The target is carnitine operon protein CaiE from Sedimentisphaera.

Target sequence: MIHKGPYGREPEIAQSAFVHPSAVIIGNVKIGENVFVGPNASLRADESQSTITVGNNSNIQDNVVMHCLENSSVDVGENCTLGHNVILHAPCKTGTHCSIGFGSILFNCTVGSKVVIKHNCSIDNIEIGSNNLVDSGMIIGGEKDIYKIRELDVKNREFAEDVLKCCLDLAKRYKKIEAEIQSKYQ

Starting nanobody, numbered sequentially along the chain: QVQLQESGGGLVQAGGSLRLSCAASGNTYSIYYTGWYRQAPGKEREFVASIRSDGSTDYADSVKGRFTISRDNAKNTVYLQMNSLKPEDTAVYYCAVLLRGPSGNRPGYVYWGQGTQVTVSS

The predicted pose of the binder on its target:
């Protein structure tokens, strides 16, 4: 279900992107090239002067939720993976090549590039620099918690890149059968 | 690109005072946050106090009213004045700084000091 929000802004979705029919995209949402938006994802930029942007080659997995406050944005960079049940709530920004694990919540934060946030993390009120790792189950509520952030190691970086490559290939395969999928949701 | 040197630790009787210093050197202009943390034997590192570039401060509940954080910008040094010390304050104290990236909106780097021991005898 793709439609304009109550302030008249319509989604702008690149032709090469795949959006699963069960996904909901509402309002001022910009989806880049080769993006995958999985089943039951909900991207809603429907408040005044709100924006969601998803960079090229990123994948938005099942049940991901993105929402904005008034006059705020969720900005996801290029080549990012947002795992199942991830929540991004504005203000929120990521750089490129980030991997956000299952069930993690990002709110009121900025993350750099090549950041890996593992599963079930709560990231709030902080700037996380590039090339860092947050292990599963961490609660980071501001600069008080910076000791919970560690440098991204080679194995986790390579795993995240391998997943990204697999998801990009899968997105292209879904795109090839898009018409058939859409016809079955009628 | 930033080096931190903590000093001022030592042995003190309960009820006494110490002043810790965190001197920053190198490219210090982009520092926007300095924090003190501590780690007692067998425990996780915990937050103690912080000061931001705008002068705002914050304190852990366990040290409010006893500890005061301050900054001398001319010396690139942050101080932690610790009064009414308790045996529970015994720990290695670390300072950490956060730097903004070159464009001011990019997340930056965290730098940690090597720590200074504070021991409060009962």
């Amino acid at each position: 279900m793709i439609h304009k929000g109550p302030y008249g802004r319509e989604p702008e979705i690149a032709q090469s992107a795949f959006v699963h029919p069960s996904a909901v995209i509402i309002g001022n949402v910009k989806i880049g090239e080769n993006v995958f938006v999985g089943p039951n994802a909900s991207l809603r930029a429907d408040e005044s002067q709100s924006t969601i942007t998803v960079g090229n080659n990123s994948n938005i997995q099942d049940n991901v939720v993105m929402h904005c406050l008034e006059n705020s944005s969720v900005d996801v960079g290029e080549n990012c993976t947002l795992g199942h049940n991830v929540i991004l709530h504005a203000p929120c920004k990521t750089g490129t090549h980030c991997s956000i694990g299952f069930g993690s919540i990002l709110f009121n934060c900025t993350v750099g590039s090549k950041v890996v946030i593992k599963h079930n993390c709560s990231i709030d009120n902080i700037e996380i620099g590039s090339n860092n790792l947050v292990d599963s189950g961490m609660i980071i509520g501001g600069e008080k918690d910076i000791y919970k952030i560690r440098e991204l190691d080679v194995k986790n970086r390579e795993f995240a890149e391998d997943v990204l490559k697999c998801c990009l290939d899968l997105a292209k395969r879904y795109k090839k059968i898009e018409a058939e999928i859409q016809s079955k949701y009628q | 690109q930033v080096q931190l040197q903590e000093s001022g630790g030592g042995l003190v009787q309960a009820g006494g005072s110490l002043r810790l210093s965190c001197a920053a050197s190198g490219n210090t202009y982009s520092i926007y946050y300095t924090g003190w943390y501590r780690q007692a034997p067998g425990k996780e590192r915990e937050f103690v106090a912080s000061i931001r570039s705008d002068g705002s401060t914050d304190y852990a509940d366990s040290v409010k009213g006893r500890f005061t954080i301050s900054r001398d910008n001319a010396k690139n040094t942050v101080y932690l004045q610790m009064n009414s010390l308790k045996p529970e304050d015994t720990a290695v104290y670390y300072c950490a700084v956060l730097l903004r990236g070159p464009s001011g909106n990019r997340p930056g780097y965290v730098y940690w000091g090597q720590g200074t021991q504070v021991t409060v005898s009962s």

All structures and outcomes here are computed predictions, not laboratory measurements.

The first mutant changes the nanobody's Tyr33 to His and Val110 to Met, and it is expected to be a much weaker binder than the start. Tyr33, in the CDR1 loop, rests against the target's Glu143, while Val110 in CDR3 only grazes the target's Ile146. The mutant has no reliable binding pose, and neither swap can be blamed alone.

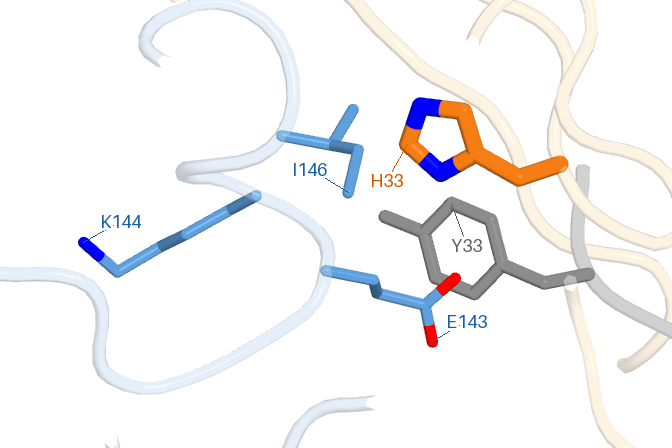
Tyr33 to His near target Glu143, Lys144 and Ile146, with the old side chain in gray, the new one in orange and target residues in blue. Each close-up shows one of several predicted models, with close polar atoms joined by dashes; the text goes by what most predictions agree on, which may be fewer bonds.

Swapping Pro107 to Ile and Gly108 to Arg in CDR3 brings a large predicted loss. Pro107 lies against target Thr110, Val111 and Gly112, and Gly108 brushes target Gly129. With no dependable pose to inspect, we can only infer that the loop misses proline's rigidity or lacks room for arginine.

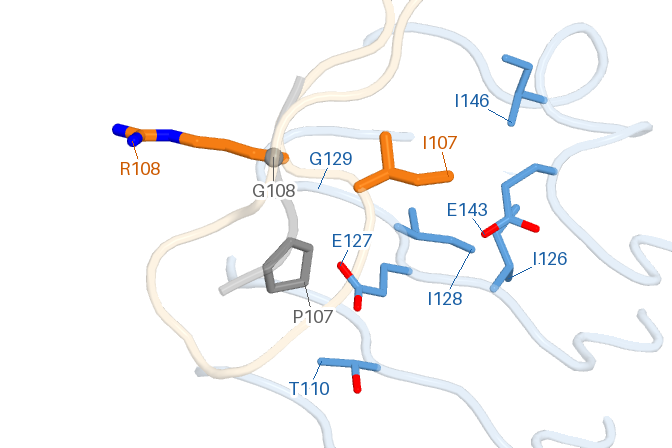
Pro107 to Ile and Gly108 to Arg, overlaid on the earlier pose near target Thr110, Glu127 and Gly129.

Arg100 to Leu, alone in CDR3, is strongly disfavored by the calculation. Arginine forms a salt bridge with the target's Glu127, which uncharged leucine cannot do. The mutant no longer docks convincingly, suggesting that this charge pair helps anchor the loop.

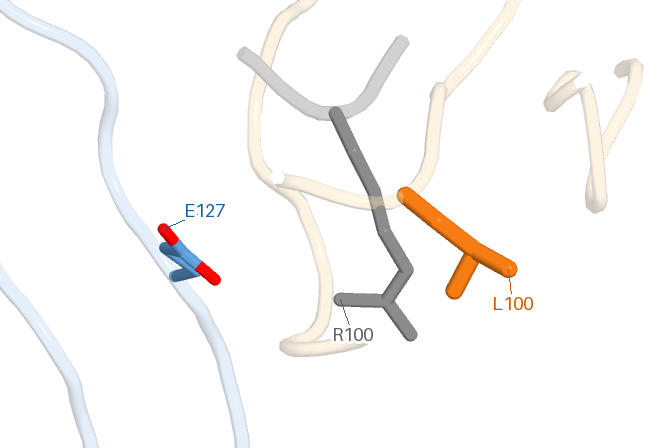
Arg100 to Leu beside target Glu127.

A mutant combining Arg52 to Lys in CDR2 with Arg106 to Asn in CDR3 outperforms the start in silico. Lysine keeps the salt bridge to target Glu143, while position 106 gives up a faint contact with target Glu127. Framework Arg45 also loses its backbone hydrogen bond to target Tyr147. These contacts do not explain the gain, but both swaps carry forward in what is now the current lead.

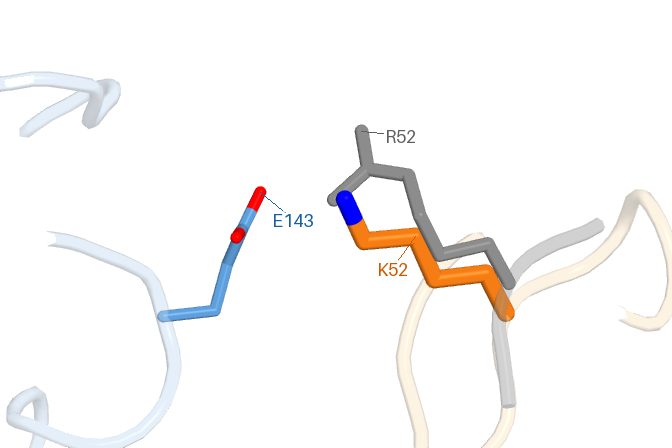
Arg52 to Lys beside target Glu143.

Tyr33 to Pro with Asp58 to Ser is expected to reduce affinity sharply. The swaps remove both the ring that meets target Glu143 and a CDR2 salt bridge to target Lys144. Proline may also distort the backbone, though no trustworthy pose emerges to check this.

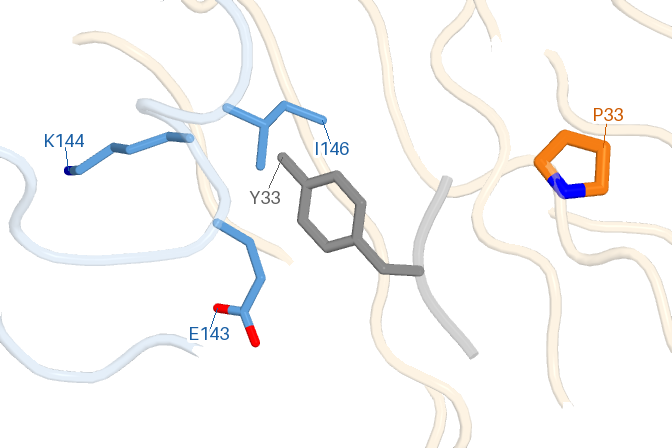
Tyr33 to Pro, overlaid on the earlier pose near target Glu143, Lys144 and Ile146.

Gly108 to Ala is about level with the current lead in silico. Where glycine only skims target Gly129, alanine makes a backbone-to-backbone hydrogen bond with it and leans on target Glu127. The added contacts bring no clear benefit, and the lead stands.

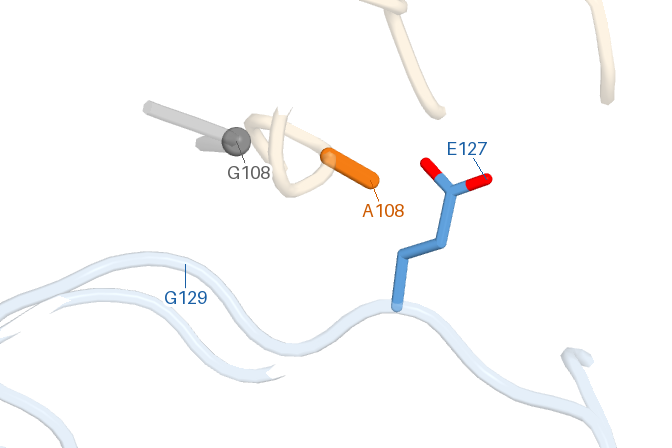
Gly108 to Ala near target Glu127 and Gly129.

Changing CDR3's Gly104 to Tyr gives neither a predicted gain nor a loss. Glycine has no lasting contact, whereas tyrosine reaches the target's Thr110, apparently to little effect.

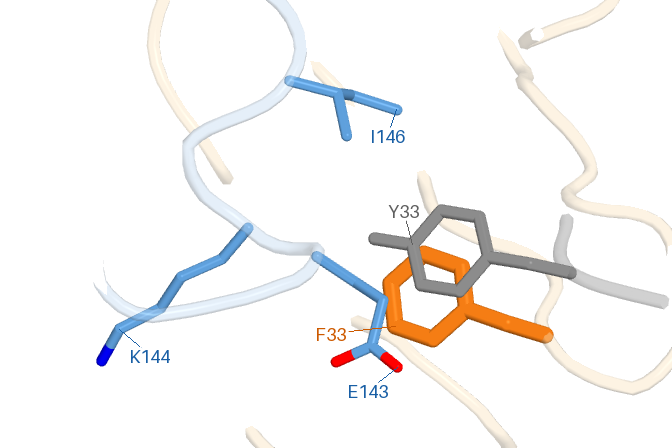
Tyr33 to Phe near target Glu143, Lys144 and Ile146.

Before that swap at 104 is tried, a mutant pairing Tyr33 to Phe with Asn105 to Leu underperforms the same lead in silico by a wide margin. Phenylalanine still rests on target Glu143, and CDR3 position 105 has no stable contact either way, so the contacts leave the drop unexplained. The missing hydroxyl or an exposed, greasy leucine could be responsible.

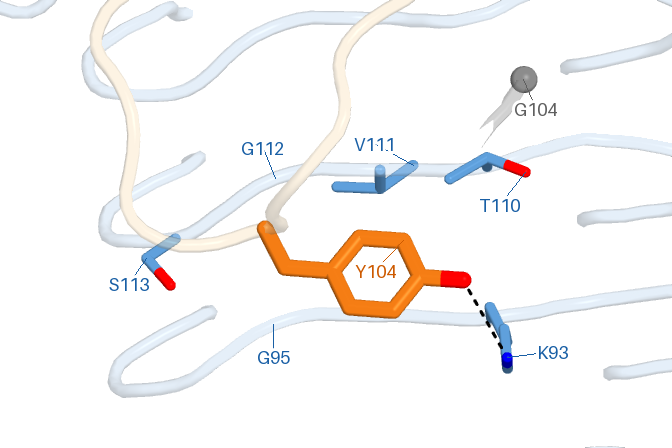
Gly104 to Tyr near target Thr110, Val111 and Gly112, with the old binder overlaid on the new pose.

Gly104 to Lys leaves predicted affinity about unchanged and is not kept. Neither residue holds a contact with the target. Since both a ring and a positive charge are tolerated, this position seems to contribute little.

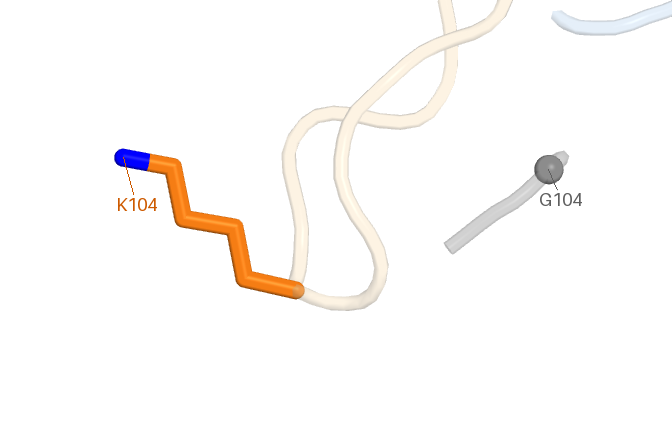
Gly104 to Lys, with the old binder overlaid on the new pose and no target residue close enough to draw.

Asp58 to Lys together with Gly108 to Ala produces a large predicted loss, and the nanobody cannot be placed reliably. The alanine is harmless alone, so suspicion falls on position 58. There, a salt bridge to target Lys144 gives way to a like charge that probably repels it.

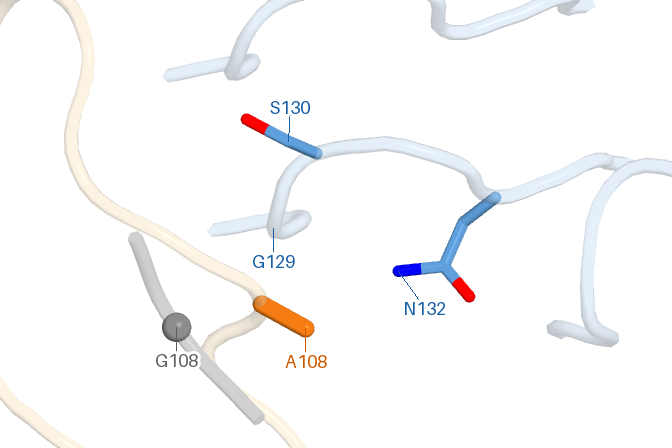
Gly108 to Ala near target Gly129, Ser130 and Asn132.

With Asn105 to Asp and Gly108 to Ala, the nanobody is expected to be a stronger binder, and it becomes the current lead. Ala108 settles against target Glu127, and position 105, previously without a steady partner, lightly touches target Gly112, Ser113 and Ser130. Because alanine alone is neutral, the gain likely comes from aspartate or from the combination. A carboxylate is a plausible fit beside serines, which can donate hydrogen bonds.

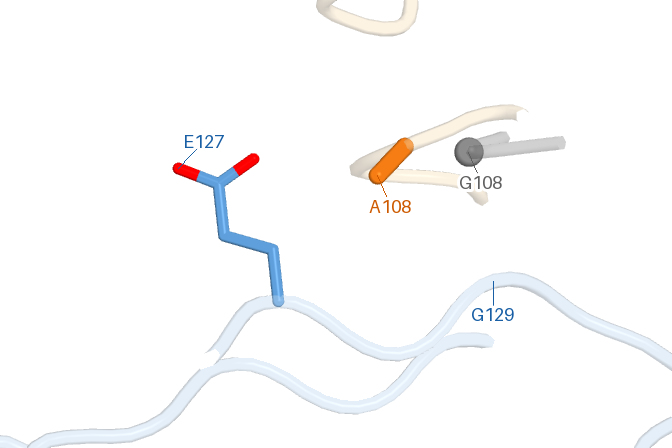
Gly108 to Ala beside target Glu127 and Gly129.

Tyr32 to Lys in CDR1, paired with Asn106 to Tyr, is heavily disfavored by the calculation. Lys32 trades glancing contacts with target Glu127 and Glu143 for a salt bridge to Glu127. However, Asn106 now hydrogen bonds to the backbone of target Ser130 in the lead, and tyrosine loses that link. Framework Tyr37 also lets go of target Lys144. These losses may outweigh both the bridge and new packing by the binder's Asp58 and Val110.

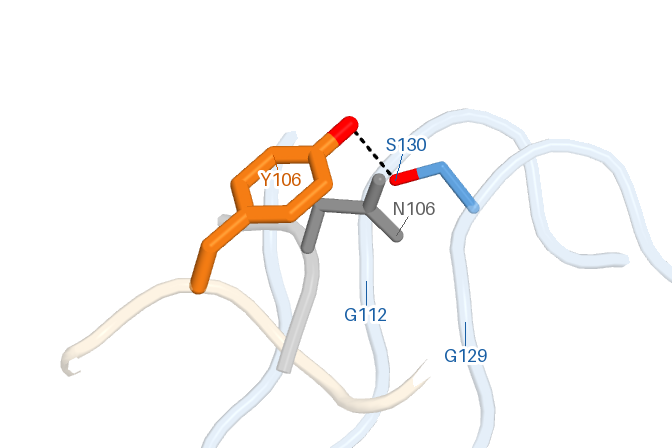
Asn106 to Tyr near target Gly112, Gly129 and Ser130.

Leu99 to Val in CDR3 is expected to enhance affinity, and this mutant takes over as the current lead. Neither side chain steadily touches the target, so contacts offer no explanation. The smaller, beta-branched valine may help set the loop's shape.

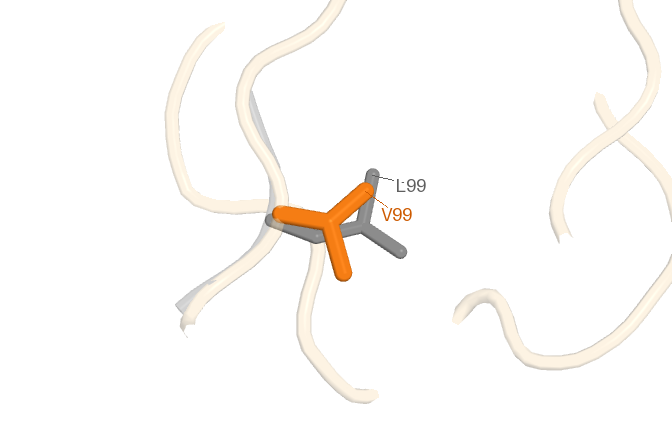
Leu99 to Val, with no target residue close enough to draw.

Tyr33 to Met plus Asp105 to Pro underperforms badly in silico and yields no credible pose. In the current lead, Asp105 hydrogen bonds with target Ser113 and Ser130, partly through its backbone. Proline has neither a backbone NH nor a carboxylate, and methionine removes the ring beside target Glu143, so either swap could be costly.

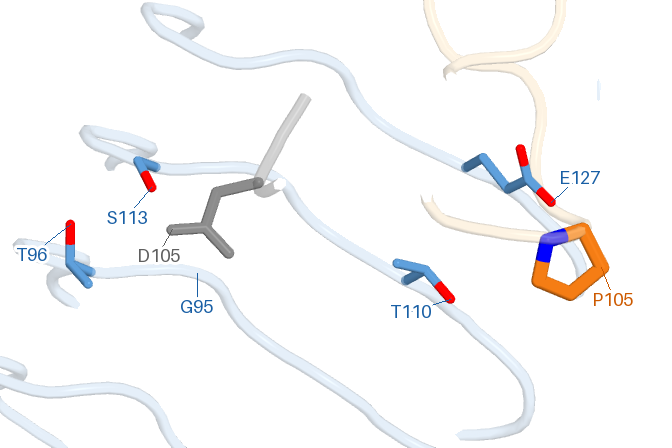
Asp105 to Pro, overlaid on the earlier pose near target Thr110, Ser113 and Glu127.

Tyr32 to Met on its own is a predicted loss. Methionine keeps only the faint contact with target Glu127, but the effects spread. Although the binder's Tyr33 gains contact with target Ile146, its Leu98 loses that partner and its Arg100 loses the salt bridge to Glu127. Tyr32 may therefore serve to position its neighbors.

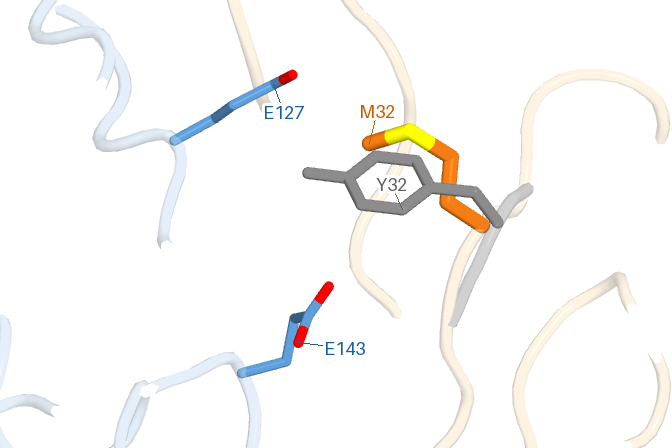
Tyr32 to Met near target Glu127 and Glu143.

A mutant carrying Lys52 to Asn and Pro107 to Met is expected to be a far weaker binder. Asparagine drops the salt bridge to target Glu143. Methionine keeps most of proline's packing, exchanging target Glu127 for Gly129, but the binder's Asp105 and Asn106 lose hydrogen bonds to the target's serines. New contacts, from binder Asp58 to target Lys144 and from binder Ala108 and Tyr109 to target Gly129, apparently do not compensate.

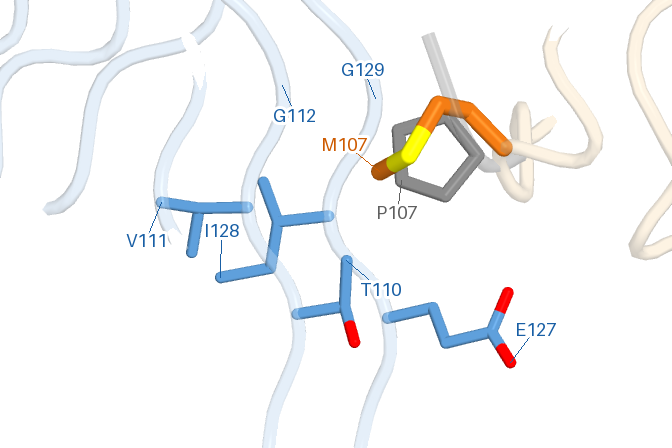
Pro107 to Met near target Thr110, Val111, Gly112, Glu127 and Gly129.

Tyr33 to Arg with Asn106 to Thr is expected to reduce affinity greatly. Arginine could in principle pair with target Glu143, but no reliable complex emerges. Losing tyrosine's packing there, or Asn106's hold on target Ser130, may be the cause.

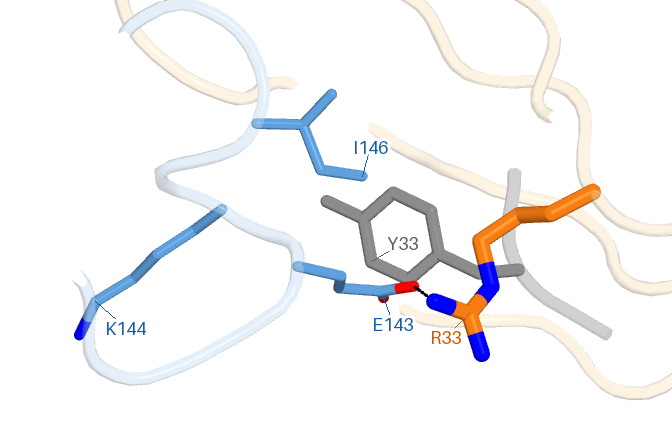
Tyr33 to Arg near target Glu143, Lys144 and Ile146.

The best design overall carries Arg52 to Lys, Leu99 to Val, Asn105 to Asp, Arg106 to Asn and Gly108 to Ala. It far outperforms the start in silico, with a confidently predicted interface.

Final sequence: QVQLQESGGGLVQAGGSLRLSCAASGNTYSIYYTGWYRQAPGKEREFVASIKSDGSTDYADSVKGRFTISRDNAKNTVYLQMNSLKPEDTAVYYCAVLVRGPSGDNPAYVYWGQGTQVTVSS

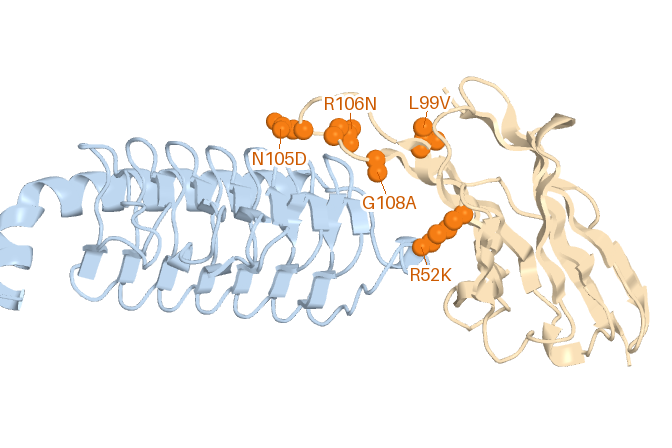
The final complex, with the target in pale blue, the binder in pale orange and side chains that differ from the start as orange spheres.

The predictions favor a binder that covers two patches on CaiE. The first, from Glu143 to Tyr147, takes mostly aromatic and hydrophobic packing from the nanobody's Tyr33, Tyr37, Phe47, Leu98 and Trp112, with help from Arg45. Tyr37 also hydrogen bonds to the target's backbone, and a positive side chain at binder position 52 pairs with Glu143.

The second patch belongs to CDR3. Here the calculation favors Arg100 opposite target Glu127, compact Pro107 and Ala108 against the target's strands, and small, polar Asp105 and Asn106 at target Ser113 and Ser130. In supporting roles on the binder, it prefers valine to leucine at 99 and tyrosine to methionine at 32, while position 104 tolerates both swaps tried.

The predictions argue against removing the binder's charge at 100 or putting a positive one at 58. Every mutant replacing Tyr33 or Pro107 also fares poorly, though always alongside another swap. Above all, they disfavor buying new contacts at the cost of the loop's existing hydrogen bonds and salt bridge.